# Antibody Fv replacements against orotate phosphoribosyltransferase

The starting design is an antibody Fv whose heavy chain (HC) and light chain (LC) lie against neighbouring patches of orotate phosphoribosyltransferase. All structures and outcomes here are computed predictions, with no experimental check.

Target sequence: MEQYKRDFIEFALSRNVLKFGEFTLKSGRKSPYFFNAGLFNTGADLARLGEFYAAAIQASAVDFDVVFGPAYKGIPIGTSVSVALFNRYGIDKPVCFNRKEVKDHGEGGNLIGSPLQGKILLVDDVITAGTAIRESMELISANQAELAAVLIALNRKERGKGELSAIQEVERDYQCQVLSIIDLDDLMQFIEQDPRYSSHLPEMRAYRAEFGV

Starting design: VH: DVQLQESGPSLVKPSQTLSLTCSVTGDFKSVDLLSWIRKFPGNRLEYMGFVTYDGIIFYNPSLKSRISITRDTSKNQYYLDLNSVTTEDTATYYCANELGYYWGQGTLVTVSA VL: DIVLTQSPATLSVTPGNSVSLSCRASQSVNSSLHWYQQKSHESPRLLIKYASTLESGIPSRFSGSGSGTDFTLSINSVETEDFGMYFCQQDYKEPSTFGGGTKLEIK

The predicted pose of the binder on its target:
Amino acid sequence: MEQYKRDFIEFALSRNVLKFGEFTLKSGRKSPYFFNAGLFNTGADLARLGEFYAAAIQASAVDFDVVFGPAYKGIPIGTSVSVALFNRYGIDKPVCFNRKEVKDHGEGGNLIGSPLQGKILLVDDVITAGTAIRESMELISANQAELAAVLIALNRKERGKGELSAIQEVERDYQCQVLSIIDLDDLMQFIEQDPRYSSHLPEMRAYRAEFGV
Amino acid sequence: DVQLQESGPSLVKPSQTLSLTCSVTGDFKSVDLLSWIRKFPGNRLEYMGFVTYDGIIFYNPSLKSRISITRDTSKNQYYLDLNSVTTEDTATYYCANELGYYWGQGTLVTVSA
Amino acid sequence: DIVLTQSPATLSVTPGNSVSLSCRASQSVNSSLHWYQQKSHESPRLLIKYASTLESGIPSRFSGSGSGTDFTLSINSVETEDFGMYFCQQDYKEPSTFGGGTKLEIK
């Protein structure tokens, strides 16, 4: 497992963004772990989060022109990623965001920042349903741009109602790549190697056996 | 700023359900995680559980069979139900956001025959 | 559950003097330890988060230190408004737990 992935897991644990235990997801599914990126809520948290996204971008070697962060959670993430790309790697990419509602159609329209052109890297915290991706794809197409990839913090690698995960459905439906800082396999490898968390391993293995993709 | 206010009965009989409401007010209601915490006589604090904005729930295992935490996003309200109470459930009940950046004023609930 | 032991249970101090309050965890909580003040008839107020980060609006005379199992809250030059109860909390491992408190009172 690459060092930035291990460092991200440690960071998420230290901020209570990642927890092991017994949790009930919105779907009613019982999960042995919890991930809530909303708990990254300080300037230092966002600065470090952006560095982990940037490290994942560099590791993937994805080719893109513009960082796009959909409202609302994608806006602080996209900003943090863009700053980290410049500060850590000298990479200065245009950044673009959207508005959820456009009341005054003056000079701004429904996009903020740089034009949405070329190959778009869409950044967000997670994918739980396809609605936000569908909306972003409509904007990308309307601006004659193309999606390079989607980048999220955690891919849970678990099926929805059917045989595929929400992420696999997005990849199939939009013929795109979804990248993540970490996934369930990375998390499993981390706890296998760390005595502090190894007591959770049986429940995590059972969960992956039942719901893993 | 976010303000939290607990409400509900101050007296509950043994074996009944204790039901409390936490009302969230303010310009932006950006509560990502809402917790219930109680303080017993003698200053012992117990973390009861939480619900996130996305609907993820945690219950303290000591209360798991008796506790329910729910929310109504249209009213910006969060609910605590504690079933089958005894006199040992007498405490001041608080709702709090996230790491306890903001706590409600607390409401004393006495369980007595 | 992780047990947090606070000592001393009561600390009497003359205003102007400095004090230190101890919180010891039964196992490592890394830096996921927080400090609260609670005065009579008030709600708890967060002072220090993540062992050493001072919460916005809290006077600089408050500071926190430690990691792992041993943590300290320090108050440099205690003022009359500082008297009350002080609690530590860990949220490293579920369920989150609190210490038994230290009462800071005027000597």

Numbering runs sequentially along each chain, and binder residues carry an HC or LC label.

CDR-H2 covers a hydrophobic patch on the target's strands. HC F50, T52 and I56 meet target F34, HC F50 and F58 rest on target F23, and HC I56 also reaches target L25. HC I57 pairs backbone to backbone with target T24, HC K64 forms a salt bridge with target E22, and HC D32 lies against target G38.

The LC side is more polar. LC Y50 hydrogen bonds to the backbone of target R15, LC D91 to target N16 and K19, and LC Y92 to target Y197. LC E94 forms a salt bridge with target K19.

Each mutant is made from, and compared with, the best design so far, called the working design.

## HC F to W at position 50

With F to W at HC position 50, the mutant underperforms the starting design by a wide margin in silico. The CDR-H2 phenylalanine sits against target F23 and F34, whereas the tryptophan version cannot be placed reliably on the target. The larger indole may not fit a space that suits a single ring. HC F50 stays.

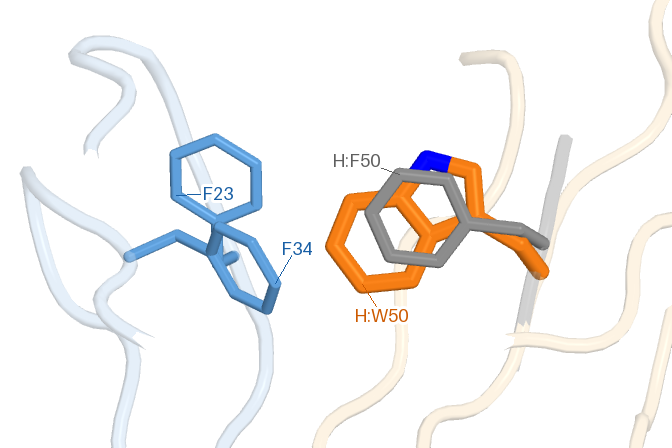
F to W at HC position 50 beside target F23 and F34, with the old side chain gray, the new one orange and target residues blue. Here and below, any dashes link polar atoms that lie close in one sampled model; the discussion ignores those that don't recur across predictions.

## HC F to R at position 58, LC N to Q at position 30

Pairing F to R at HC position 58 with N to Q at LC position 30 gives a mutant that underperforms severely in silico. HC F58 ordinarily rests on target F23, while LC N30 in CDR-L1 only grazes target R196. The mutant has no dependable binding mode. Putting a charge in place of a packing ring is a plausible cause, but this mutant cannot separate the replacements. Neither is kept.

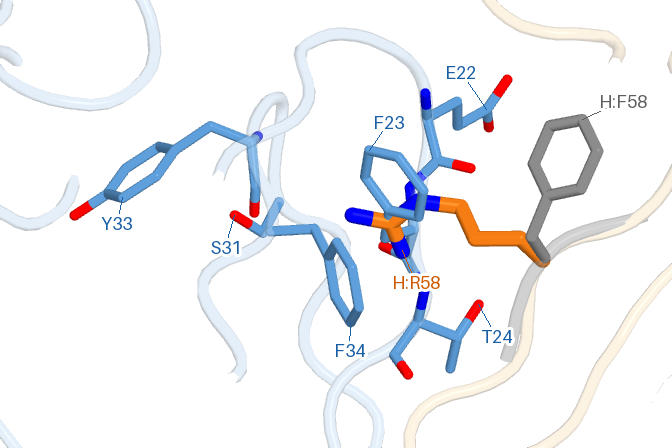
F to R at HC position 58, overlaid on the earlier design's pose, with target E22, F23, T24, S31, Y33 and F34.

## LC D to L at position 91

D to L at LC position 91 performs on a par with the working design in silico. The hydrogen bonds from this CDR-L3 residue to target N16 and K19 disappear, and leucine only brushes N16. Meanwhile HC E98 gains a salt bridge with target K19, which may offset the loss. The replacement is not adopted.

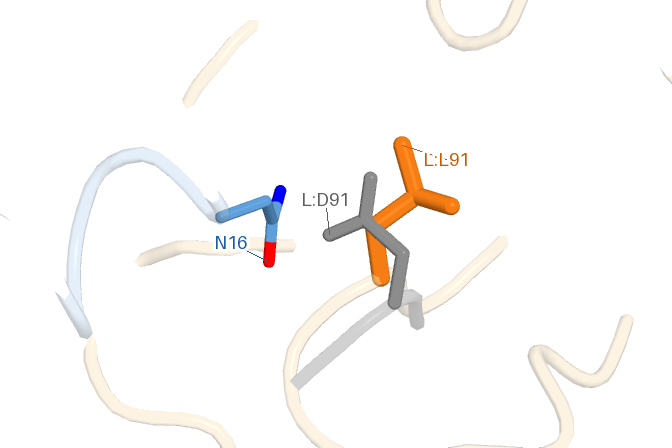
D to L at LC position 91, with target N16.

## HC T to V at position 52

The mutant with T to V at HC position 52 underperforms in silico. Threonine lies against target F34, while valine contacts target N36 instead. The two side chains are nearly the same size, so the hydroxyl may help to position this part of CDR-H2, although the contacts do not show how. Threonine is retained.

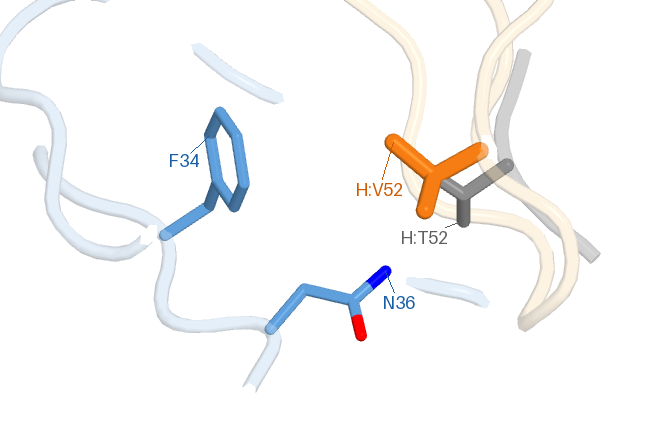
T to V at HC position 52, with target F34 and N36.

## HC Y to L at position 101

Y to L at HC position 101 makes little difference in silico. This CDR-H3 tyrosine has only a glancing contact with target N41, and leucine has no consistent partner. The backbone hydrogen bond from LC D91 to target K19 is also lost. Neither contact appears essential, and the working design is unchanged.

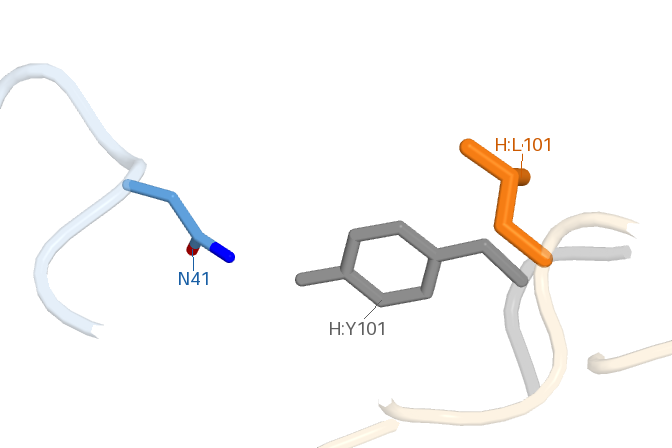
Y to L at HC position 101, with target N41.

## HC F to Y at position 58

After F to Y at HC position 58, the mutant is level with the working design in silico. Both rings rest on target F23, so the aromatic packing is preserved and the added hydroxyl seems tolerated without contributing. HC F58 remains.

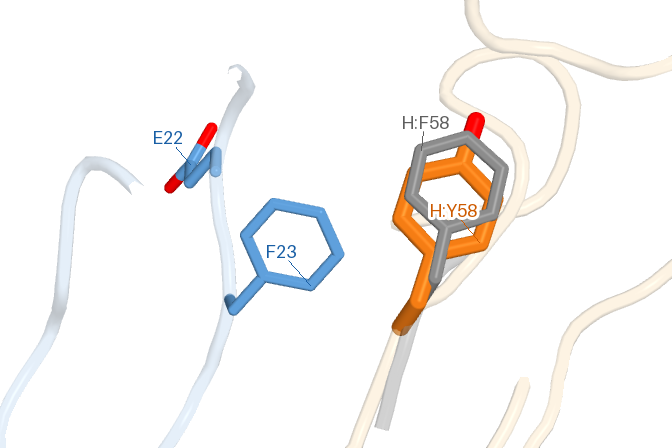
F to Y at HC position 58, with target E22 and F23.

## HC F to V at position 50, LC Y to F at position 92

The combination of F to V at HC position 50 and Y to F at LC position 92 underperforms heavily in silico. No convincing complex is predicted. Valine removes the ring that meets target F23 and F34, and phenylalanine lacks the hydroxyl with which LC Y92 can hydrogen bond to target Y197. Either loss could matter, and both replacements are dropped.

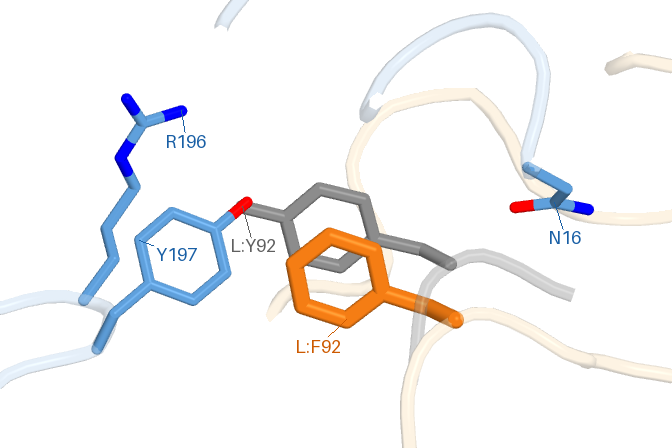
Y to F at LC position 92, with target N16, R196 and Y197.

## HC D to L at position 32, HC T to L at position 52

With D to L at HC position 32 and T to L at HC position 52, the mutant greatly underperforms in silico. The original residues contact target G38 and F34 respectively, but the mutant's placement is uncertain. It loses a CDR-H1 charge and adds bulk where even valine is unfavorable, so either replacement may be responsible. Neither goes forward.

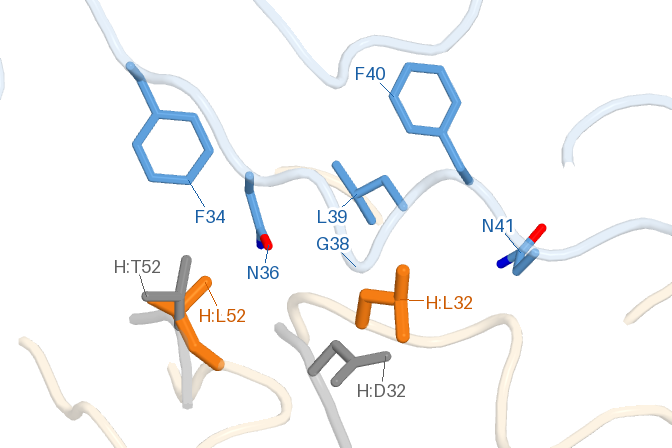
D to L at HC position 32 and T to L at HC position 52, with target F34, N36, G38, L39, F40 and N41.

## LC Y to L at position 50

Y to L at LC position 50 underperforms the working design in silico. The CDR-L2 tyrosine lies against target R15 and hydrogen bonds to its backbone. Leucine makes only faint contact with target S14 and R15, probably because it is shorter and has no polar tip. Tyrosine stays.

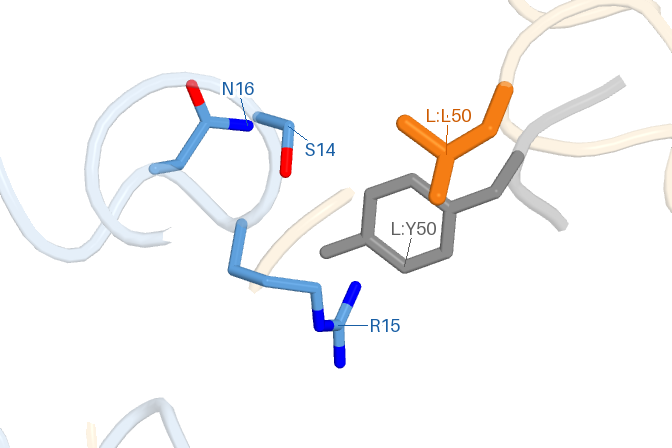
Y to L at LC position 50, with target S14, R15 and N16.

## HC I to Y at position 57

For I to Y at HC position 57, performance in silico is essentially unchanged. The backbone hydrogen bond with target T24 persists, and the ring adds packing against T24 without evident benefit. This CDR-H2 position seems to contribute mainly through its backbone. The replacement is left out.

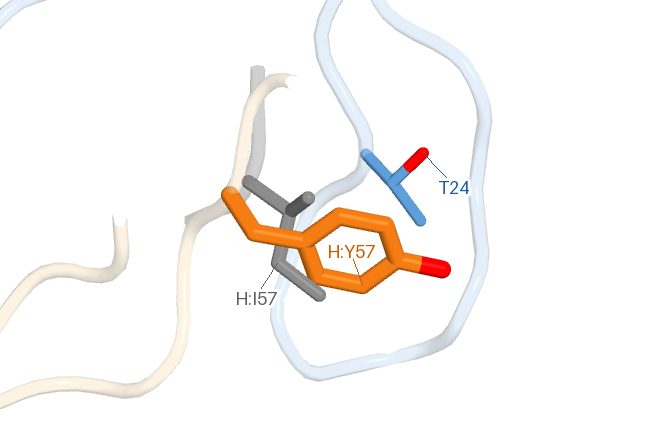
I to Y at HC position 57, with target T24.

## LC S to Q at position 32

S to Q at LC position 32 outperforms the working design in silico. The short CDR-L1 serine scarcely reaches target S14, whereas glutamine hydrogen bonds to target N16. Its extra length probably brings an amide, able to donate and accept hydrogen bonds, within range of this polar patch. This mutant becomes the working design.

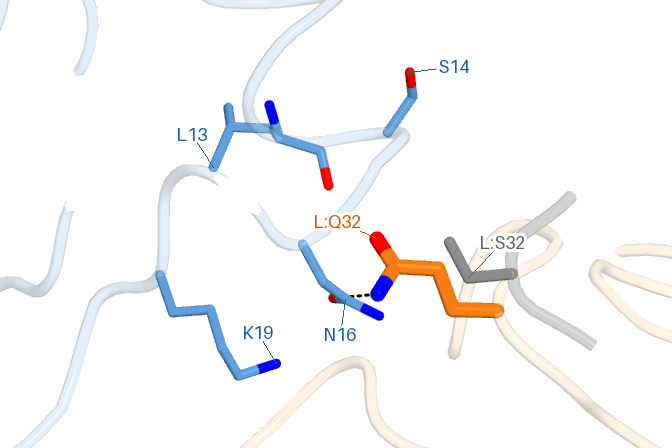
S to Q at LC position 32, with target L13, S14, N16 and K19.

## HC I to V at position 56, LC D to N at position 91

Together, I to V at HC position 56 and D to N at LC position 91 outperform the working design in silico. The smaller HC V56 still packs against target L25 and F34. LC N91 keeps the hydrogen bond to target N16, though the backbone bond to target K19 is not seen. Nearby, LC Q32 gains a hydrogen bond to the backbone of target L13, and LC Y50 gains one to target N16.

A neutral amide may help organize this network, but the benefit cannot be assigned to either replacement alone. Both join LC Q32 in the working design.

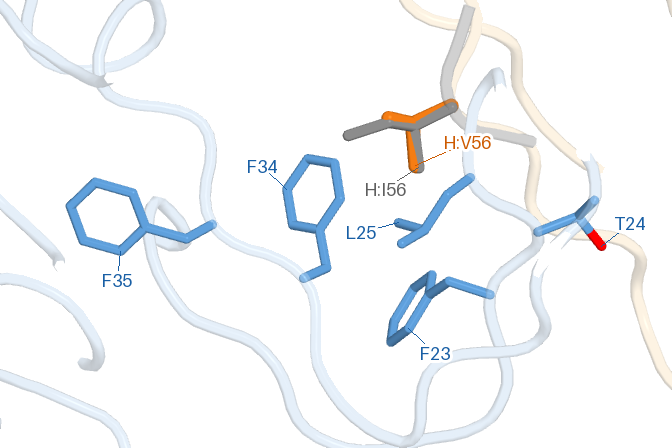
I to V at HC position 56, with target F23, T24, L25, F34 and F35.

## LC N to Q at position 30

On its own, N to Q at LC position 30 roughly matches the working design in silico. Asparagine skims target R196 and Y197, while glutamine hydrogen bonds to R196. A bond at the rim may gain little over bonding to water. This tolerance points to HC R58 as the likelier problem in the earlier pairing, although the background now differs. LC N30 is retained.

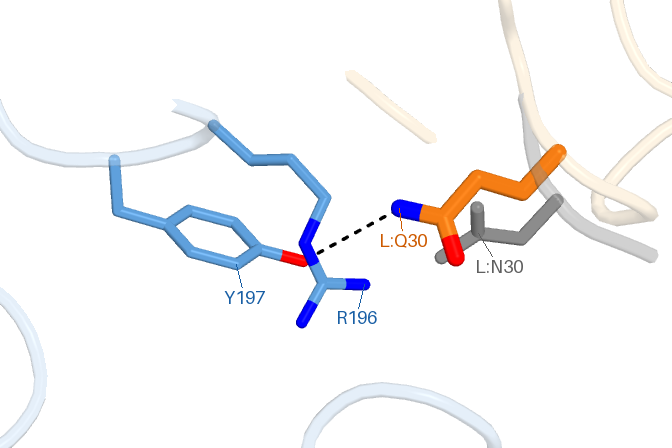
N to Q at LC position 30, with target R196 and Y197.

## HC D to E at position 32

The mutant carrying D to E at HC position 32 outperforms the working design in silico. Glutamate keeps the contact with target G38, adds packing against target L39 and forms a salt bridge with target K73. The extra methylene apparently carries the same negative charge far enough to meet the lysine. HC E32 enters the working design.

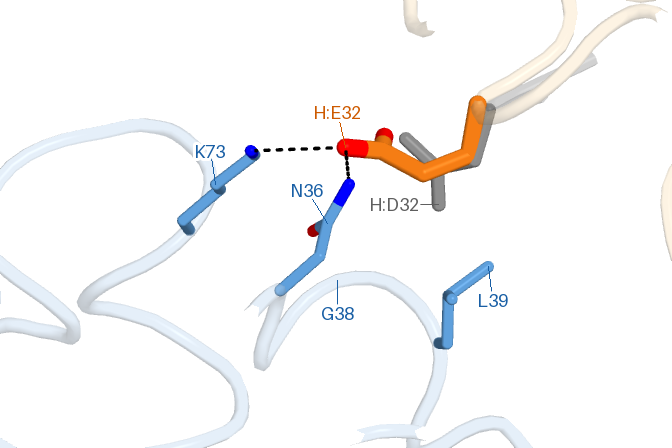
D to E at HC position 32, with target N36, G38, L39 and K73.

## HC F to I at position 50

F to I at HC position 50 underperforms drastically in silico. The packing against target F23 and F34 is lost, and isoleucine holds no stable contact with the target. Since tryptophan also fares badly, as does the mutant containing valine, the site seems to need the size and flat shape of a phenyl ring. HC F50 is kept.

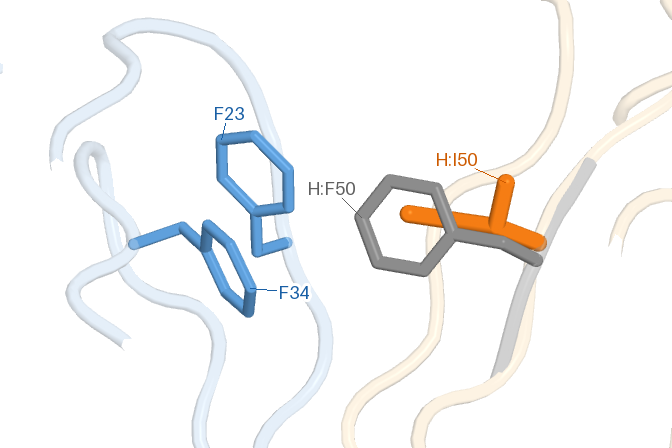
F to I at HC position 50, with target F23 and F34.

## The resulting design

The best design overall carries HC E32, HC V56, LC Q32 and LC N91. It far outperforms the starting design in silico, and its interface is predicted with confidence.

Final sequence: VH: DVQLQESGPSLVKPSQTLSLTCSVTGDFKSVELLSWIRKFPGNRLEYMGFVTYDGVIFYNPSLKSRISITRDTSKNQYYLDLNSVTTEDTATYYCANELGYYWGQGTLVTVSA VL: DIVLTQSPATLSVTPGNSVSLSCRASQSVNSQLHWYQQKSHESPRLLIKYASTLESGIPSRFSGSGSGTDFTLSINSVETEDFGMYFCQQNYKEPSTFGGGTKLEIK

In this model, HC L33 and E98 also pack against target L39, and LC N91 shows the backbone hydrogen bond to target K19. HC R71 lies near target K26, a possible source of repulsion that no mutant tests.

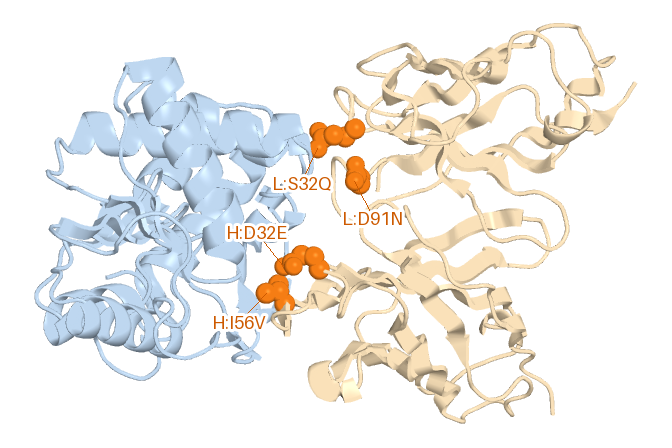
The whole final complex, with the target pale blue, the binder pale orange and side chains that differ from the start as orange spheres.

## What the target wants from a binder

The predictions favor closely fitted packing over target F23, L25 and F34: phenylalanine at HC 50, threonine at HC 52, a branched hydrophobic residue at HC 56, and phenylalanine or tyrosine at HC 58. The backbone of HC 57 pairs with target T24 alongside.

Around target N16 they favor hydrogen-bonding side chains, with LC Q32, Y50 and N91 converging there. Glutamate at HC 32 reaches target K73, while LC E94 and HC K64 retain their salt bridges with target K19 and E22.

They argue against larger or aliphatic residues at HC 50, valine at HC 52, leucine at LC 50 and, less certainly, arginine at HC 58. The added contacts from HC Y57 and LC Q30 bring no predicted gain.